Designing a minibinder for a transcriptional antiterminator

The surface this binder covers belongs to a transcriptional antiterminator from Gammaproteobacteria. It spans a helix bearing acidic and hydrophobic side chains, a short stretch of strand, and a loop near the end of the chain. All structures and binding effects here are computed estimates that only experiments could confirm.

Target sequence: MMPVQPLSCDLHDYIEIACLYSYALKLTLTDSTVINAVAIDTKTSNKQEFIVVKDVKVESGKPEWTDNEHSLVEIPLKSLDKIEALSLNAKFGVIKF

Starting binder, 91 residues: MSAEDFSLAFQLRILRFIRKQFKSMSRKELRERVFAFFRDNPDFAALGLTPAEFESPEFQRLFGPVFDRFYSYLKARARRRKARRARRARQ

Predicted complex (target, then binder):
Amino acid sequence: MMPVQPLSCDLHDYIEIACLYSYALKLTLTDSTVINAVAIDTKTSNKQEFIVVKDVKVESGKPEWTDNEHSLVEIPLKSLDKIEALSLNAKFGVIKF
Amino acid sequence: MSAEDFSLAFQLRILRFIRKQFKSMSRKELRERVFAFFRDNPDFAALGLTPAEFESPEFQRLFGPVFDRFYSYLKARARRRKARRARRARQ
């Protein structure tokens, strides 16, 4: 069984707010990958928490993330270092993990 | 003025209240209960509101759409979670 460190209630709730309003996010992963995506949902599977996003674009210069392939991507919260809200009226700026 | 103009504290209070109560009452009843909760617990400064703003016609008109967004999000999430549970049960 894979242990999952519980997130604070506030962090999870902020992610749900992002999903509720479909925020555009900049996500920095623990391996330093940076992507842009739109928040869709939260999910728990095998005691691990995920953010579900769409319209993923890799900020390192990959140009072909097209809107024609709308695949939902599930990103484990434990793989995230930081989430930045890019939407103009967002209720938070940065979530550090 | 849009739903996103409400403070983060206000947004979090609605989310937490609706999430806790979502399965136990109708949409209309839940909307009335959420509004009554804020009215009956007047810590408006922590919510980024004045009492006058809370009682204003503008706030009253905006509350319904804000509630509807939270309710719809939670309803959709519940539907997705039920579908995932059903798939796991078949494995």
């Amino acid at each position: 069984m894979m242990p999952v460190q519980p997130l604070s209630c506030d962090l999870h709730d902020y992610i749900e707010i992002a999903c509720l309003y479909s925020y555009a996010l900049k996500l920095t992963l623990t391996d330093s990958t940076v992507i842009n995506a739109v928040a869709i949902d939260t999910k728990t599977s095998n005691k691990q928490e995920f953010i579900v996003v769409k319209d993923v674009k890799v900020e390192s210069g990959k140009p072909e993330w097209t809107d024609n392939e709308h695949s939902l991507v599930e990103i484990p919260l434990k793989s995230l270092d930081k989430i930045e809200a890019l939407s103009l009226n967002a209720k938070f700026g940065v979530i550090k993990f | 003025m849009s739903a996103e103009d409400f403070s983060l504290a206000f947004q979090l209070r609605i989310l937490r209240f609706i999430r806790k109560q979502f399965k136990s009452m109708s949409r209309k009843e839940l909307r009335e209960r959420v509004f009554a909760f804020f009215r009956d617990n007047p810590d408006f400064a922590a919510l980024g509101l004045t009492p006058a703003e809370f009682e204003s016609p503008e706030f009253q008109r905006l509350f319904g759409p804000v509630f509807d967004r939270f309710y719809s999000y939670l309803k959709a999430r519940a539907r997705r979670r039920k579908a995932r549970r059903a798939r796991r049960a078949r494995q």

The binder meets the target through its opening loop, helix 1 and helix 4. Each variant is compared with the working design, the best so far. Mutations are always in the binder, and target residues are labelled as such.

1. Problem: What happens when F6E, R19H and R80N are made together? Solution: The variant scores far below the working design and cannot be placed reliably. In helix 1, R19 formed salt bridges with target D13 and E16, while R80 in helix 4 paired with target D41. The backbone of loop residue F6 hydrogen-bonded to target K91. Removing positive charge opposite acids is a plausible cause, but no mutation is isolated.

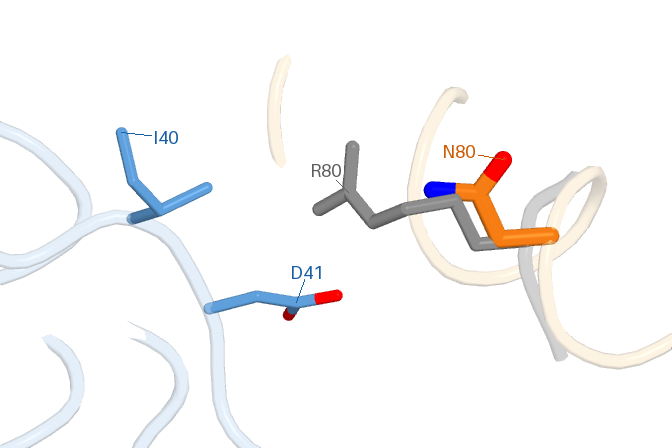
R80N near target I40 and D41, overlaid on the earlier pose, with the old side chain gray, the new one orange and target residues blue. Only one of the repeated predictions is pictured each time, with dashes for its possible hydrogen bonds; the text counts only contacts that most of the models share.

2. Problem: How does L8Y in helix 1 fare? Solution: It underperforms in silico. Leucine rested against target Y14 and K91, and with tyrosine the binder has no dependable pose. The larger, rigid ring may not fit between them.

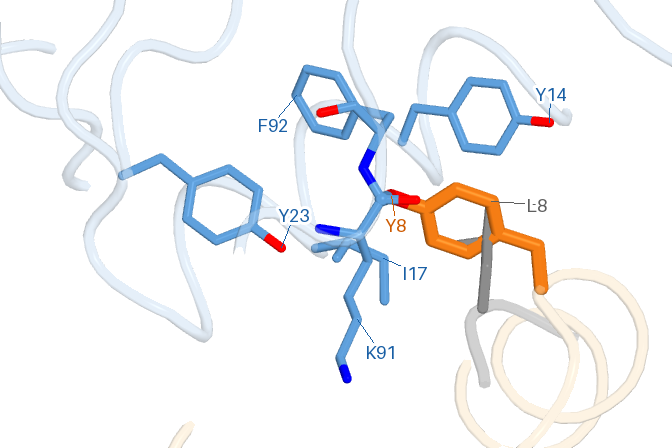
L8Y among target Y14, I17, K91 and F92.

3. Problem: What does R69P do in helix 4? Solution: This variant is inferior by the score. Arginine lay across target L20 and Y21, whereas proline only grazes L20. Binder F70 also loses target I17, and binder R84 loses target K43, suggesting that proline disturbs the helix as well as shortening the side chain.

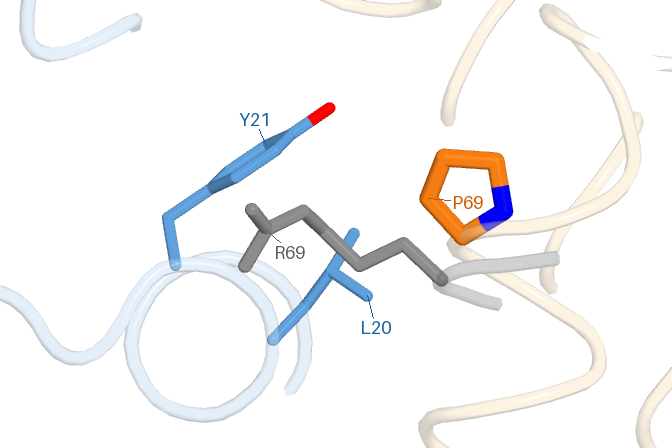
R69P beside target L20 and Y21.

4. Problem: What follows from R81M, further along helix 4? Solution: It scores below the working design. Arginine hydrogen-bonded to target T42, which methionine is poorly equipped to do. That loss may matter, though the new pose is too uncertain to tell.

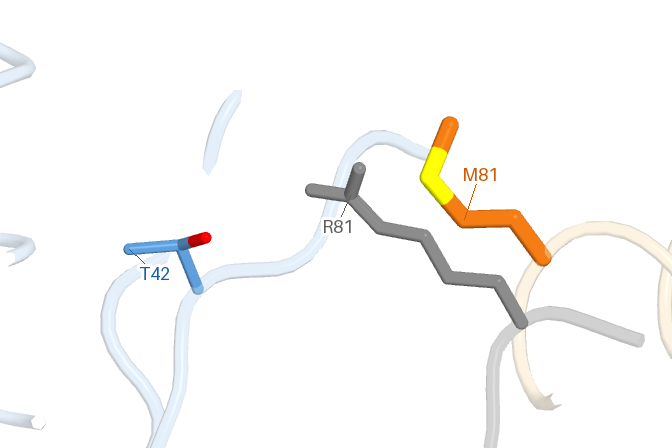
R81M beside target T42.

5. Problem: How do E4L, R16K and F70L perform as a set? Solution: They underperform in silico, leaving the placement unresolved. The backbone of loop residue E4 bonded to target K91, R16 in helix 1 paired with target D10 and D13, and F70 in helix 4 covered target I17 and L20. Lysine keeps the charge but has less reach, and leucine offers less surface than phenylalanine. The blame cannot be divided.

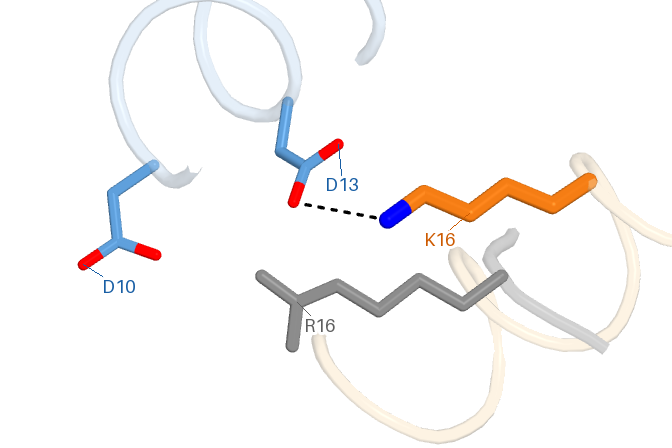
R16K near target D10 and D13.

6. Problem: What is the effect of R69V? Solution: By the score it is inferior, and no trustworthy pose emerges. Short, branched valine probably cannot span target L20 and Y21 as arginine's long chain did, and it is less suited to a helix.

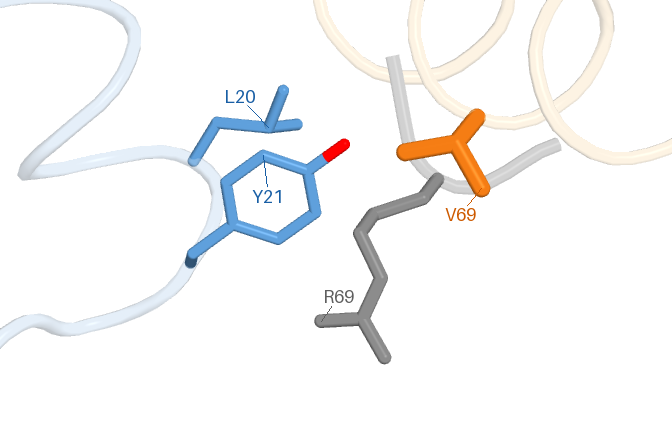
R69V beside target L20 and Y21.

7. Problem: How does Q11D in helix 1 compare? Solution: It scores above the working design and replaces it. Aspartate keeps glutamine's hydrogen bond and packing with target Y21, and adds packing and a salt bridge with target K91. This charge pairing likely explains the gain. Nearby, binder L8 reaches target I17, and a backbone bond to target K91 passes from binder E4 to A3.

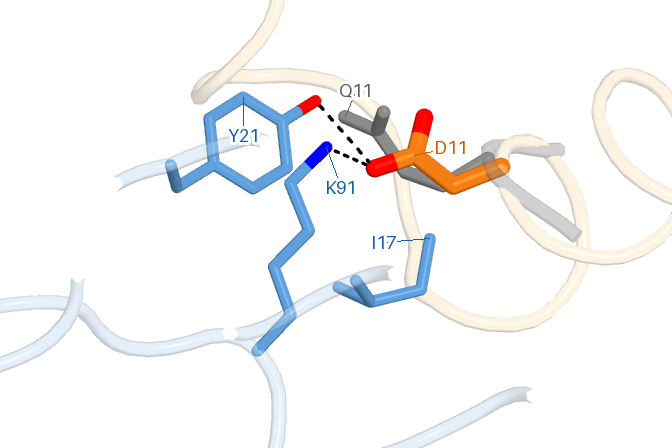
Q11D with target I17, Y21 and K91.

8. Problem: What comes of R77K in helix 4? Solution: The variant outperforms in silico and is carried forward. Arginine paired with target E16. Lysine retains that salt bridge, adds one to target D41, and hydrogen-bonds to target T42, including its backbone. Its compact charged tip seems to fit better between the target's helix and strand, although binder L15 loses target I17.

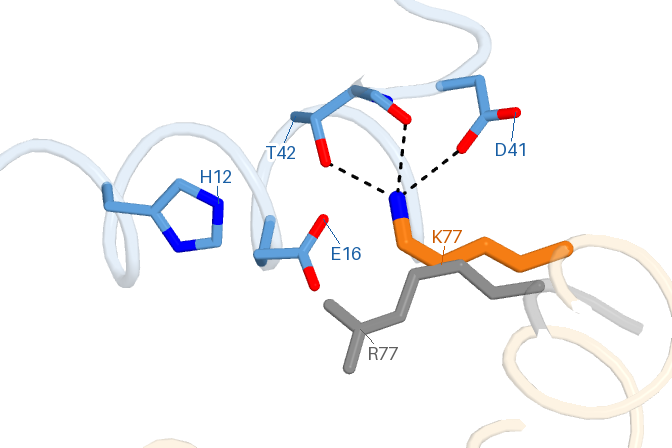
R77K with target H12, E16, D41 and T42.

9. Problem: What do E4D, L8I and F70H do together? Solution: The combination is superior by the score, and all three enter the working design. Position 4 moves from target Y21 to N89. Isoleucine at 8 keeps target Y14 and K91 while trading I17 for F92. Histidine at 70 holds target L20 but releases I17, which binder D11 now touches. A closer fit to the target's loop may help, but no single mutation can take the credit.

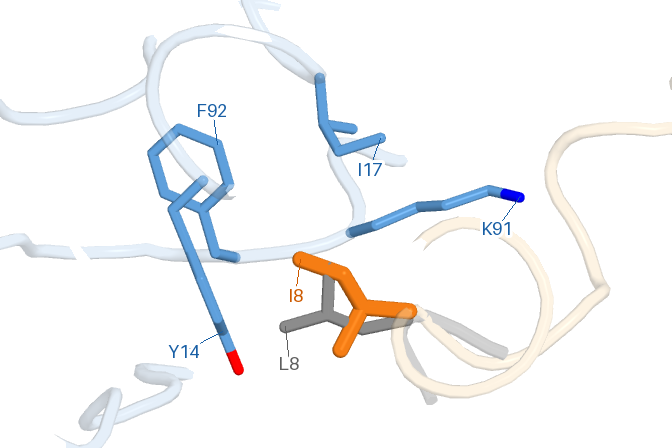
L8I among target Y14, I17, K91 and F92.

10. Problem: How does the charge reversal R33E in helix 2 fare? Solution: It scores level with the working design, which stays. Neither side chain makes lasting contact with the target, so the charge here appears to matter little.

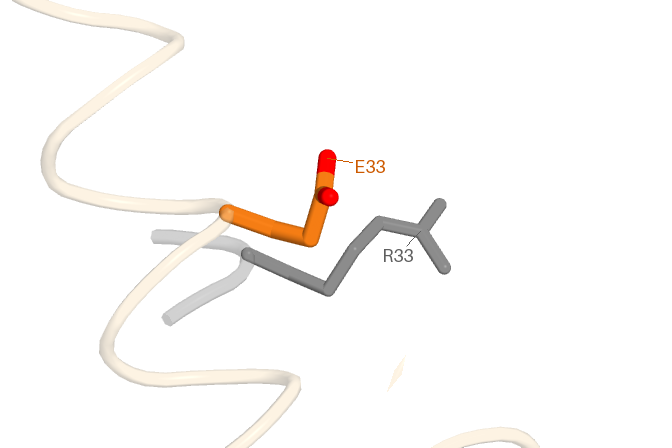
R33E, with no target residue close enough to draw.

11. Problem: And R27K, also in helix 2? Solution: Performance in silico is about the same, and the mutation is not kept. Both residues stay clear of the target. Binder L15 regains target I17 without evident benefit.

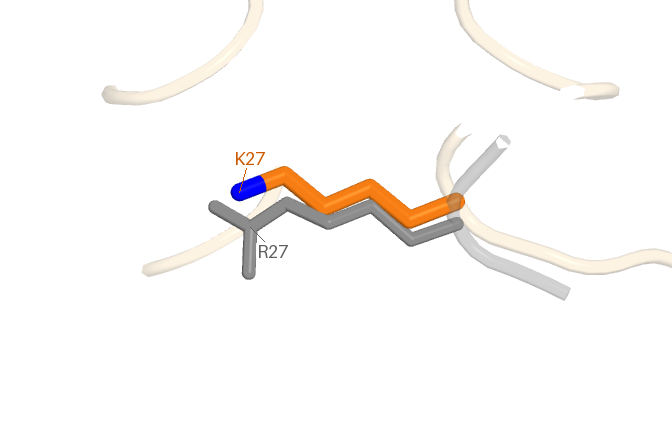
R27K, with no target residue in range.

12. Problem: What does D4L do in the opening loop? Solution: The variant roughly ties with the working design and is set aside. Aspartate touched target N89, while leucine merely brushes target K91. Binder A3 loses its bond to target K91 and binder D11 loses target I17, so these contacts seem dispensable here.

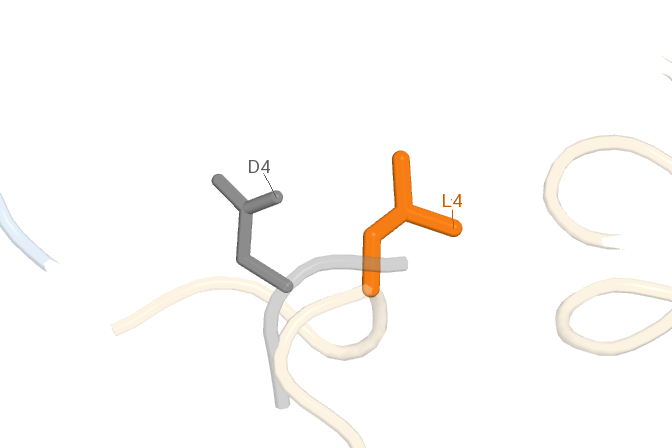
D4L, with the old binder overlaid on the new pose and no target residue close enough to draw.

13. Problem: What results from F6A, S72R and A76P? Solution: The variant is far inferior by the score. The binder shifts, and position 6 loses its backbone bond to target K91. Binder D4 and S7 now meet that lysine, but contacts with target N89 and F92 disappear. Positions 72 and 76 have no steady contact before or after, yet proline could bend helix 4. Either that or the altered loop might be responsible.

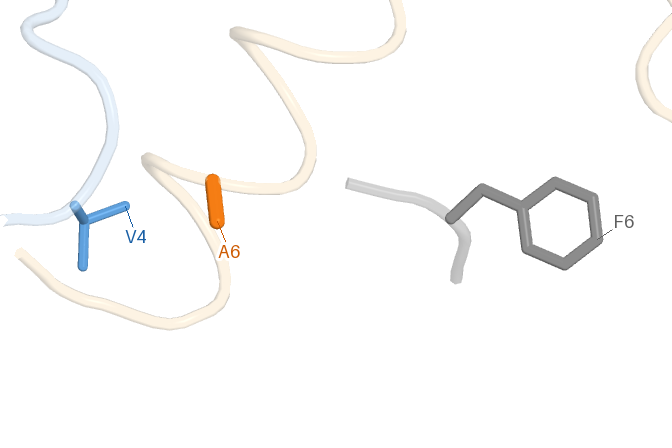
F6A near target V4, with the old binder overlaid on the new pose.

14. Problem: How do A36R, L47T and K82R compare? Solution: They score about even with the working design and are not adopted. These positions, in helix 2, a loop and helix 4 respectively, do not engage the target in either form, which fits the outcome. Binder I8 picks up target I17.

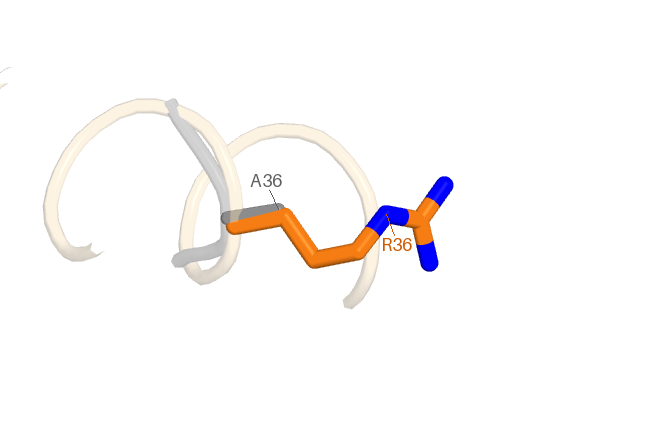
A36R, with no target residue near enough to show.

15. Problem: What happens with R16K, Y73Q and R84F? Solution: The variant underperforms by a wide margin in silico, and its pose is uncertain. R16 paired with target D10 and D13. In helix 4, Y73 hydrogen-bonded to target E16 and lay against it, C19 and L20, a footprint glutamine is unlikely to match. R84 sat against the like-charged target K43, so any relief of repulsion is evidently outweighed. R16K again has company, leaving its own cost unknown.

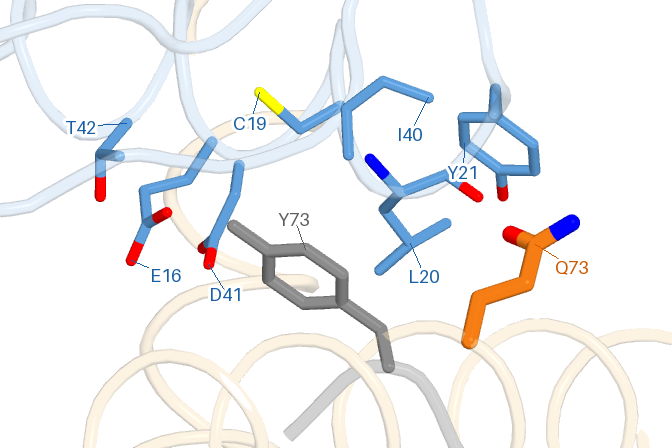
Y73Q, overlaid on the earlier pose, near target E16, C19, L20 and D41.

16. Problem: How does L12H in helix 1 perform? Solution: It scores far below the working design. Leucine nestled against target D13 and Y14, whereas histidine touches and hydrogen-bonds to D13 but leaves Y14. The opening loop loses its hold on target N89 and K91. Neither the new bond nor a salt bridge from binder R19 to target E16 seems to make up for the lost packing.

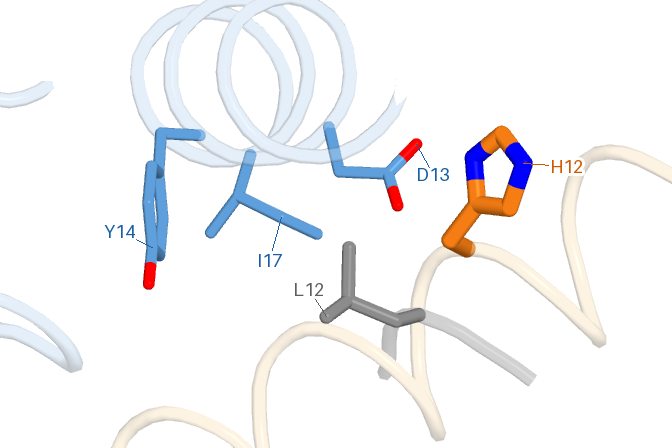
L12H with target D13, Y14 and I17.

17. Problem: What is the effect of I8E? Solution: By the score, it is greatly inferior. Glutamate stays against target K91 but gives up target Y14 and F92, and binder A3 and F6 lose their backbone bonds to that lysine. Despite the nearby positive charge, this site appears to need a hydrophobic side chain.

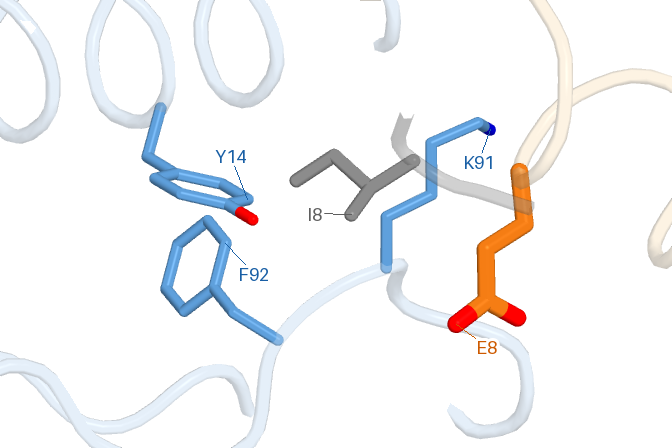
I8E with target Y14, K91 and F92.

18. Problem: What do I8S, R16Y and R84W do together? Solution: The variant scores far below the working design. In a shifted pose, serine hardly reaches target K91 and leaves Y14 and F92, while tyrosine forfeits the salt bridges to target D10 and D13. Tryptophan lies against target K43 and V52 with no charge clash. The losses in helix 1 probably dominate, though the mutations are not separated.

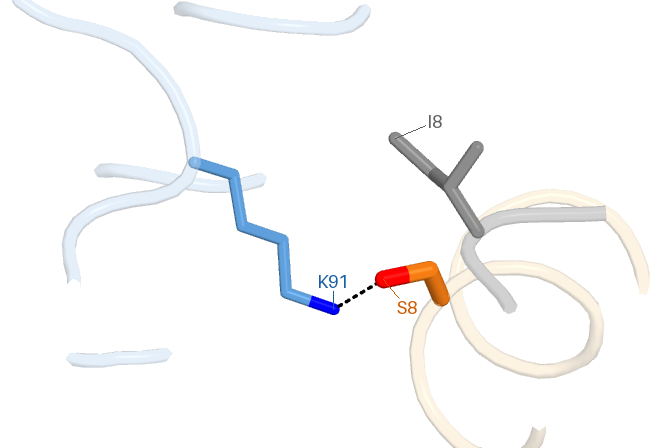
I8S near target K91, with the old binder overlaid on the new pose.

19. Problem: How does R69M fare? Solution: It matches the working design in silico and is not kept. Methionine lacks the hydrogen bond that arginine now makes to the backbone of target L20, but still covers target L20 and Y21. Set beside proline and valine, tried on the starting design, this suggests that a long, flexible side chain matters more here than charge.

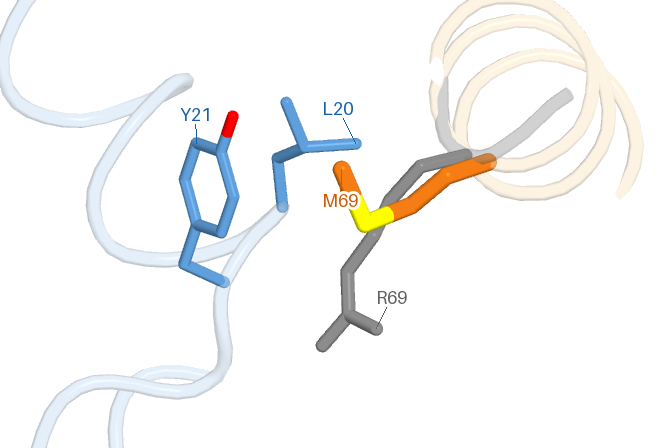
R69M beside target L20 and Y21.

The best design overall comes from variant 9 and carries E4D, L8I, Q11D, F70H and R77K. It scores far above the starting binder, with a confidently predicted interface.

Final binder: MSADDFSIAFDLRILRFIRKQFKSMSRKELRERVFAFFRDNPDFAALGLTPAEFESPEFQRLFGPVFDRHYSYLKAKARRRKARRARRARQ

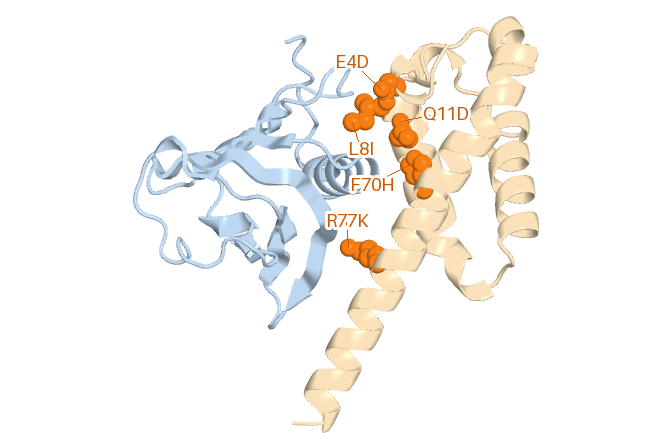
The final complex, with the target pale blue, the binder pale orange and side chains that differ from the start as orange spheres.

For this target, the predictions favor aliphatic residues at binder positions 8 and 12, both against target Y14, and aspartate at 11 to link target Y21 and K91. In helix 4 they favor a long side chain at 69, over target L20 and Y21, and lysine at 77, among target E16, D41 and T42. Keeping R16, R19 and R80 opposite the target's acids and Y73 against target C19 and L20 also looks prudent, though these change only in combinations. Arginine is preferred to methionine at 81, even without a contact in the final model.

The predictions disfavor tyrosine or glutamate at 8, histidine at 12, valine at 69 and proline in helix 4. Position 4 and the tested sites in helix 2 appear tolerant of change.